The target is dynein light chain roadblock, from Anthozoa.

Target sequence: MASSVENILKRIQSHKGVIGSIVVNSEGTPIRSDLDNSTTLLYASNCHHLAKLARSTVRDIDPQNDLSILRVKSRKYEIIIAPYEEYMLIVVQSDLE

Starting minibinder: MKTKEEIEKEIEELYELAVEISKAIVEVIKNGEDEESKEELDELLDLFVSVMNEIRELEKQLQ

Folding the sequences together gives this model.
Amino acid sequence: MASSVENILKRIQSHKGVIGSIVVNSEGTPIRSDLDNSTTLLYASNCHHLAKLARSTVRDIDPQNDLSILRVKSRKYEIIIAPYEEYMLIVVQSDLE
Amino acid sequence: MKTKEEIEKEIEELYELAVEISKAIVEVIKNGEDEESKEELDELLDLFVSVMNEIRELEKQLQ
């Protein structure tokens, strides 16, 4: 009972900062998004391209390595990109930094 | 009080956890959305964000 308040506060705090989440396939096509269509396409296209370059960079520096998570911190928000198989999770957070 | 090495190890472990959570999120989405999977997705996203927040807090301790 007492821990349920902590769980509620933790959940609220986590959601307060999340602007949205997007999952894209190997072509950069969004297959799920909780953002409007134009914003989704903007993030999906740019993050797909950025992640491919980041993965290439990591592997070029050390071929035994691979990209796991890419964090892009800007003045207003942080974009978190987590590739998995042919998919990519994109989470955008604001006001937490 | 944690040492710098202990904090860095915790950050590494949290990144490994974040990766596993992201894999779970993708797997839920691949199976399609129904009421059960939507609640599971919300819980997984909360956990992912919480892990990333903890990483950020530990990073502050290294400064």

Every structure and every effect of a mutation described here comes from computational prediction, not measurement.

Does E27D+D42Y+M52S gain or lose affinity compared with the parent sequence, the best design so far? It is predicted to lose a great deal. In the parent, binder E27 hydrogen-bonds to target Y84, M52 rests against target R71 and I80, and D42 has no lasting partner. Serine would remove most of the nonpolar bulk at 52, but this candidate cannot be placed reliably on the target, so the cause is uncertain.

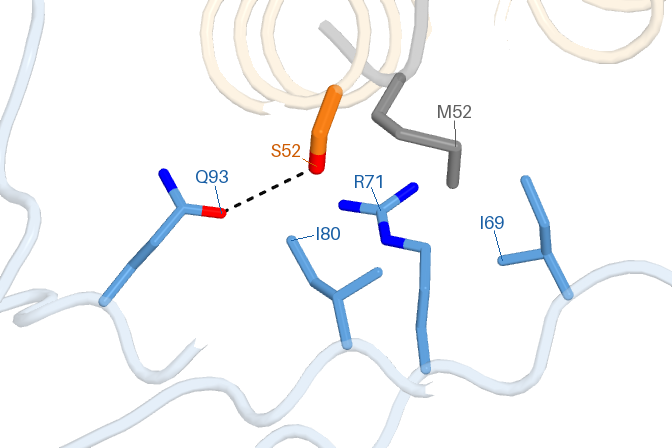
M52S near target I69, R71 and I80, with the old side chain gray, the new one orange and target residues blue. Only one of the repeated predictions is pictured each time, with dashes for its possible hydrogen bonds; a bond that most other predictions lack is treated as absent in the text.

With Y15F+M52R+N53D, would the complex be more or less stable? Far less stable, the prediction says, with no dependable binding position. Phenylalanine lacks the hydroxyl that lets binder Y15 hydrogen-bond to target R71, and arginine at 52 would bring a like charge near that same residue. Either could hurt, as could the new acid at 53, where asparagine only grazed target Q93.

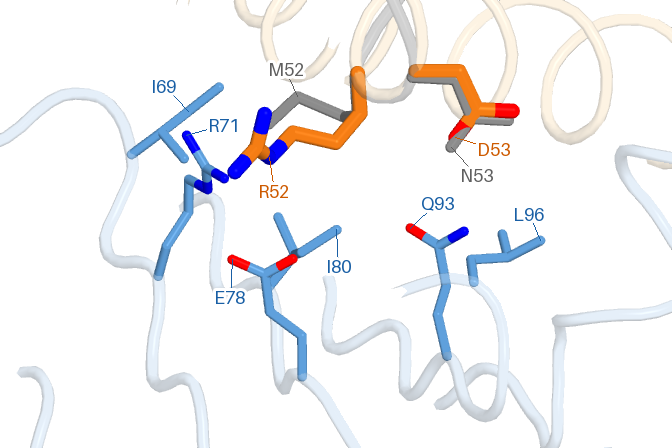
M52R and N53D, laid onto the parent's pose, near target R71, E78, I80 and Q93.

What does L45Y+M52S do to target engagement? It probably weakens it sharply, and the modelled arrangement is again unreliable. Binder L45 only brushes target S21, and a tyrosine ring may not fit there. Every candidate so far has also replaced M52 with something polar, which suggests, without proving, that the site by target I80 needs a hydrophobic partner.

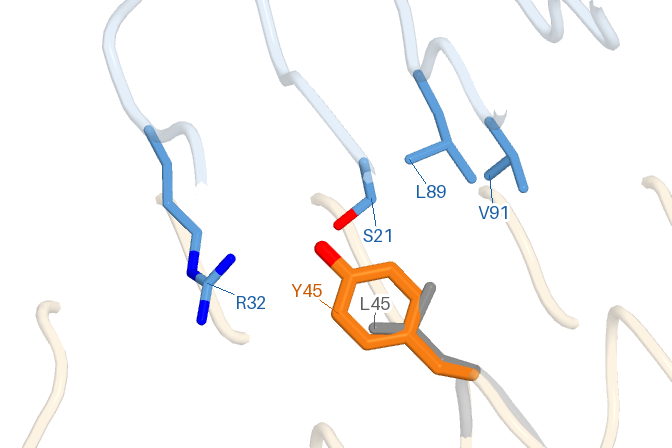
L45Y, laid onto the parent's pose, near target S21, L89 and V91.

Does L41T+I55M+E59H strengthen or weaken the complex? It weakens it in the model. The smaller threonine at 41 loses most of leucine's contact with target R32, and histidine at 59 gives up the salt bridge to target R71. Position 55 stays marginal, while binder Y15 shifts its hydrogen bond from target R71 to S68. The cost plausibly comes from loosening the hold on both arginines.

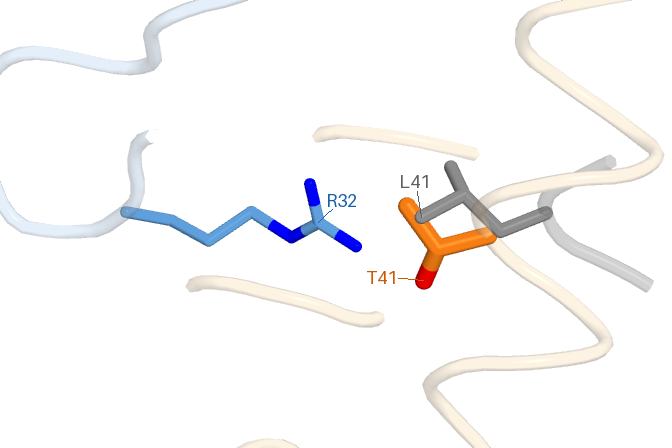
L41T beside target R32.

After E8K+V19I+D42E, does the binder attach better than before? No, it is expected to attach less well. Binder positions 8 and 42 stay clear of the target, and isoleucine at 19 keeps valine's contact with target I69 while adding S68. These contacts do not explain the decline.

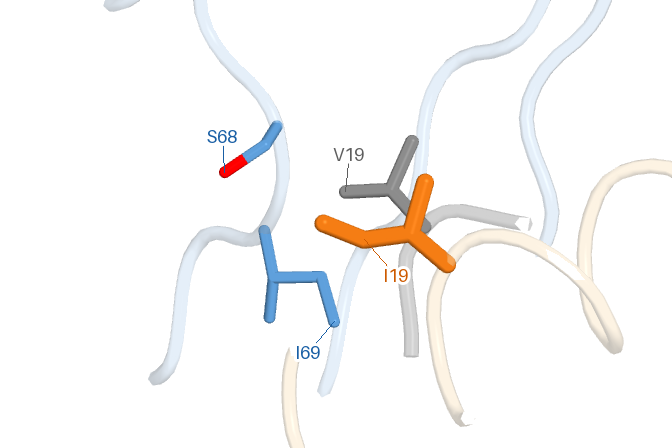
V19I beside target S68 and I69.

Is affinity gained or lost with Y15T+V19H? Computed affinity falls steeply, and no trustworthy complex emerges. Binder Y15 and V19, a turn apart on the first helix, both cover target I69. Threonine is probably too short to do that or to reach target R71, and histidine makes the neighboring position more polar.

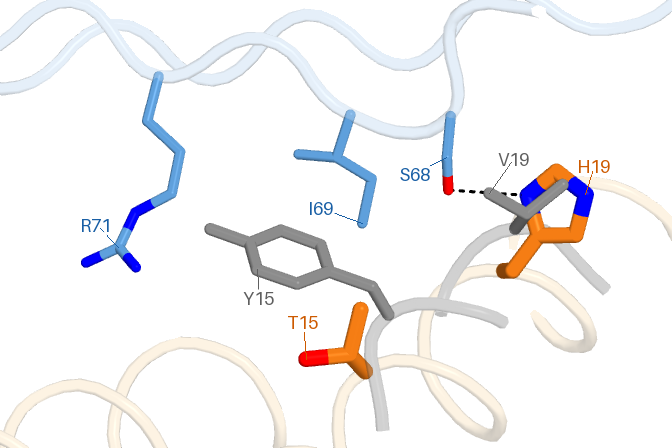
V19H and Y15T near target S68, I69 and R71.

Would S50D+R56K make the complex more or less stable? Less stable, as modelled. Lysine at 56 keeps the salt bridge to target E78 and the hydrogen bond to Q93, and no longer crowds the like charge of target R71. Position 50, previously free, now puts an aspartate against target I8 and I12. Holding a charge against these hydrophobic side chains may be the cost.

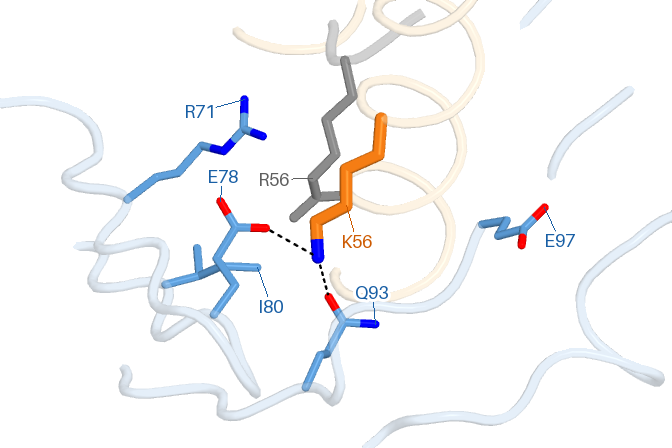
R56K among target R71, E78 and Q93.

How does target engagement respond to L45H+D46Y? It probably weakens. Histidine at 45 makes only glancing contact with target S21 and L89, and tyrosine at 46 loses aspartate's faint touch on target H15. The rings add bulk without finding a firm partner, though such small contact changes leave the reason unclear.

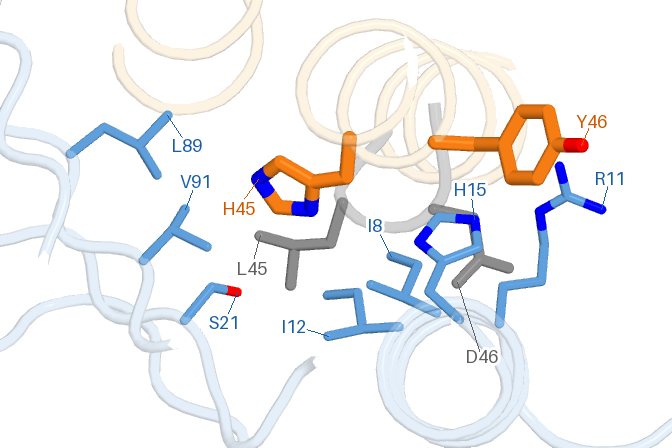
L45H and D46Y near target H15, S21 and L89.

Is the complex stronger or weaker with V26I+L41I+D42E? It is predicted to be stronger, and this candidate becomes the parent sequence. Isoleucine at 26 keeps valine's contacts with target Y84 and Y87, and with its extra carbon also reaches M88. Binder I41 still lies against target R32, which the longer acid at 42 now just reaches. Fuller hydrophobic packing at 26 is a reasonable explanation, but the mutations are not tested separately.

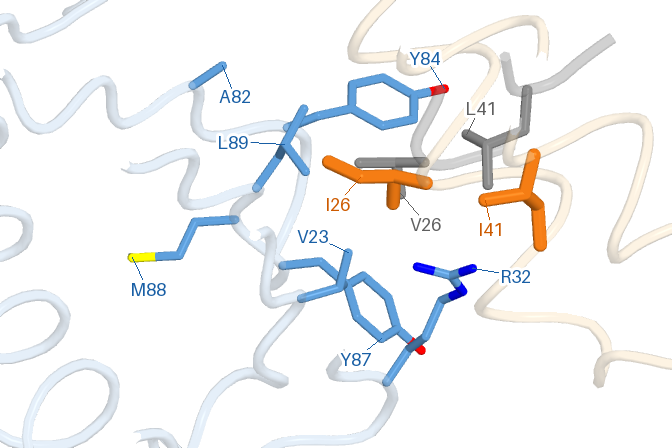
V26I and L41I with target R32, Y84, Y87 and M88.

Does the binder attach better with E10R+I29K+F48L? No, its computed attachment is much poorer. Binder F48 lay across target I80, L89 and V91, whereas leucine leaves I80 and only skims the others. Lysine at 29 hydrogen-bonds to target S21 but leaves I31, and brings a positive charge near target R32, which binder I41 no longer touches. Arginine at 10 loses a faint contact with target S4. The new polar contacts seem a poor trade for the hydrophobic packing.

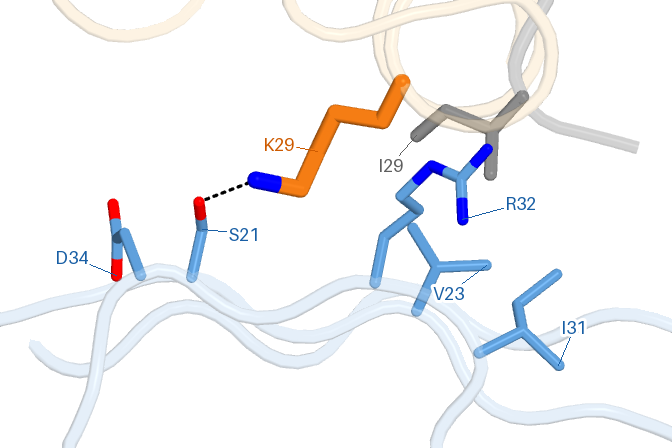
I29K near target S21, V23, I31 and R32.

Does Y15W+I29W raise or lower affinity? It lowers predicted affinity greatly, leaving the binder's placement in doubt. Binder I29 fits against target V23, I31 and R32, where tryptophan may be too large. At 15, tryptophan cannot offer target R71 the same hydroxyl. Hydrophobic bulk alone is apparently not enough.

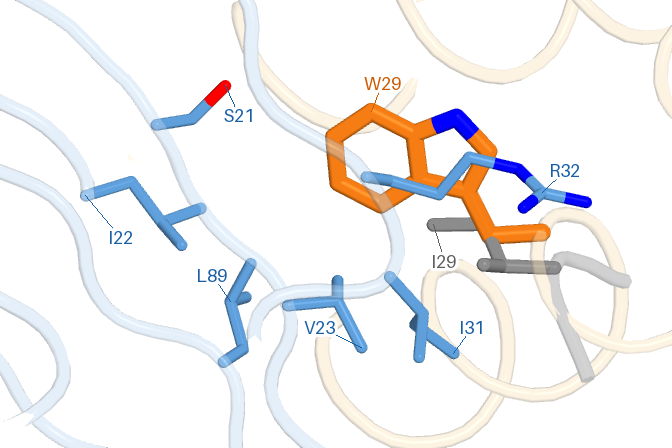
I29W near target V23, I31 and R32.

If K2M+M52F goes into the binder, is the complex more or less stable? It is modelled as more stable, and both mutations join the parent sequence. Position 2 is away from the target before and after. Phenylalanine at 52 keeps methionine's contacts with target R71 and I80 and adds I69, so its broad ring is the likelier contributor. Elsewhere, binder F48 picks up target A82, and binder E10 settles against target M1 and S4.

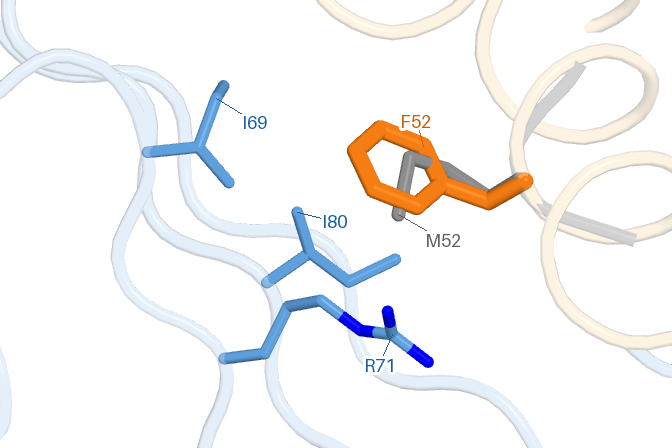
M52F with target I69, R71 and I80.

What follows for engagement from V19K+I29V? Probably no change, so the parent sequence stays. Valine at 29 retains the contacts with target V23, I31 and R32. Lysine at 19 still lies along target I69, presumably through its hydrocarbon stem, and hydrogen-bonds to the backbone of target S68 and P83. Both mutations appear tolerated, unless a gain at one hides a loss at the other.

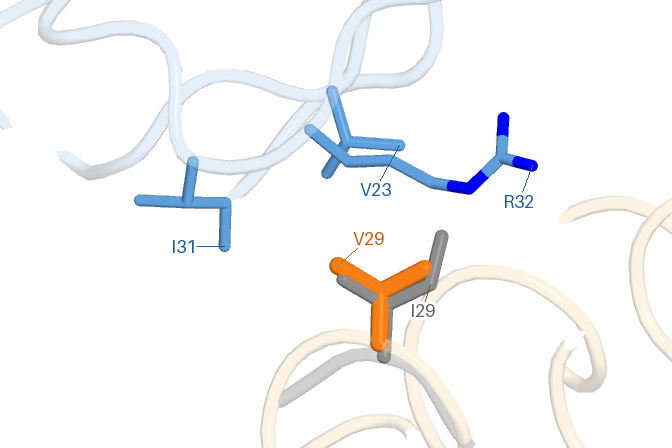
I29V with target V23, I31 and R32.

Does V19K+S22A+V49R strengthen or weaken the complex? The prediction is that it weakens it. Binder K19 touches target I69 without those backbone hydrogen bonds, and position 22 remains marginal. Arginine at 49 keeps valine's contact with target V18 and extends to V91 and Q93, while binder I25 loses target L89 and binder E10 leaves target M1 and S4. Since V19K was tolerated before, a long, charged side chain on this largely nonpolar patch is a plausible culprit, though S22A may contribute.

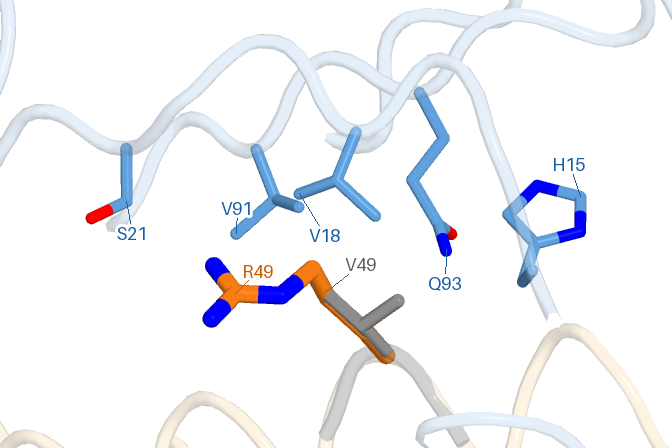
V49R near target V18, V91 and Q93.

Will the binder attach better after E13D+E33R+F52M? No, it is predicted to attach less well. Returning to methionine at 52 gives up target I69, consistent with the ring being useful. But arginine at 33 also removes a salt bridge to target R32, and the shorter acid at 13 loses target M1, so the loss may be shared.

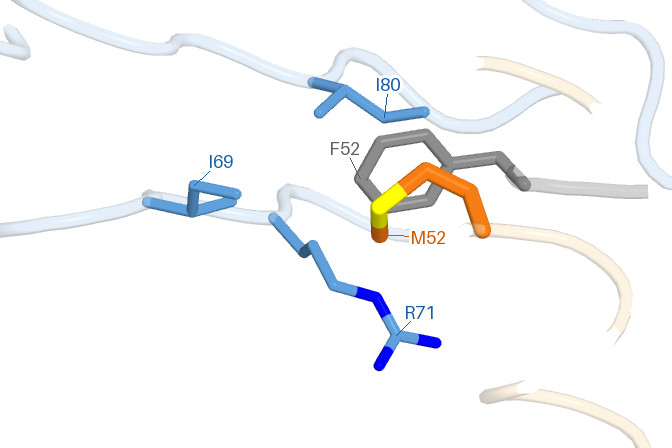
F52M with target I69, R71 and I80.

Does E13D+I25G+N53F gain or lose affinity? It loses affinity in the model. Binder D13 keeps its contact with target M1 this time. Glycine at 25 abandons target L89 and may also make the first helix less stable. Phenylalanine at 53 trades a hydrogen bond to target Q93 for contact with target R11, K16 and G17, which apparently does not compensate.

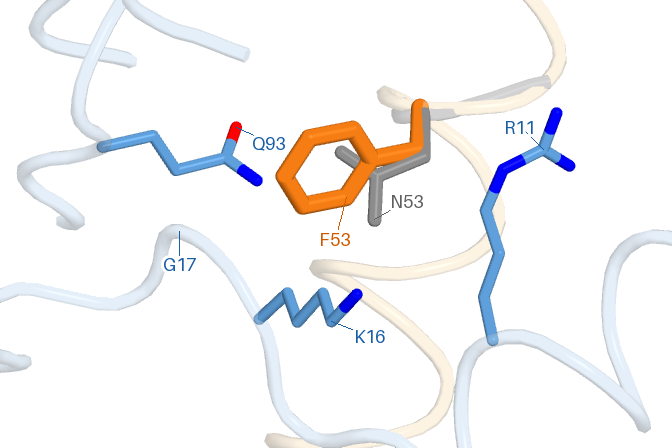
N53F near target R11, K16, G17 and Q93.

The best design overall carries K2M+V26I+L41I+D42E+M52F, and its confidently modelled complex is predicted to be far better than the starting one.

Final sequence: MMTKEEIEKEIEELYELAVEISKAIIEVIKNGEDEESKEEIEELLDLFVSVFNEIRELEKQLQ

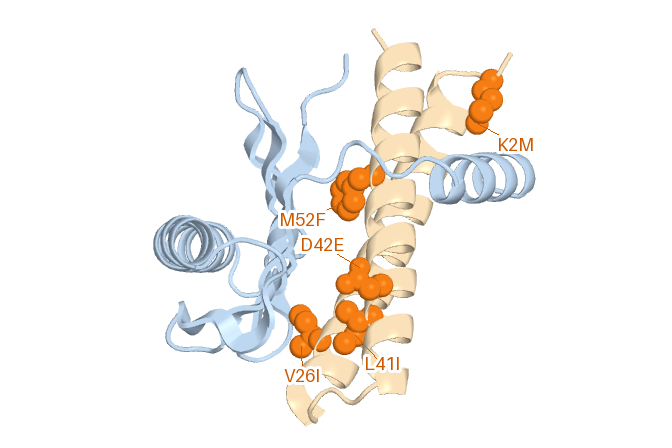
The final complex, with the target pale blue, the binder pale orange and side chains that differ from the start as orange spheres.

For this target, the predictions favor well-fitted hydrophobic side chains along both binder helices. Phenylalanines at 48 and 52 cover target I69, I80, A82, L89 and V91, supported by I25 against target L89 and V49 against target V18. Isoleucine suits 26, beside target Y84, Y87 and M88, while a compact isoleucine or valine suits 29, beside target V23 and I31.

Around this core, they favor tending to the target's arginines: binder Y15 and E59 for R71, and binder E33, I41 and E42 for R32. Binder R56 pairs with target E78, K30 with target E85, and N53 with target Q93.

The predictions disfavor polar residues at 52, shrinking 25 or 48, replacing Y15, bulky or charged residues at 29 and 49, rings at 45, and an acid against target I8 and I12. Because every candidate combines mutations, these preferences are inferences rather than isolated effects.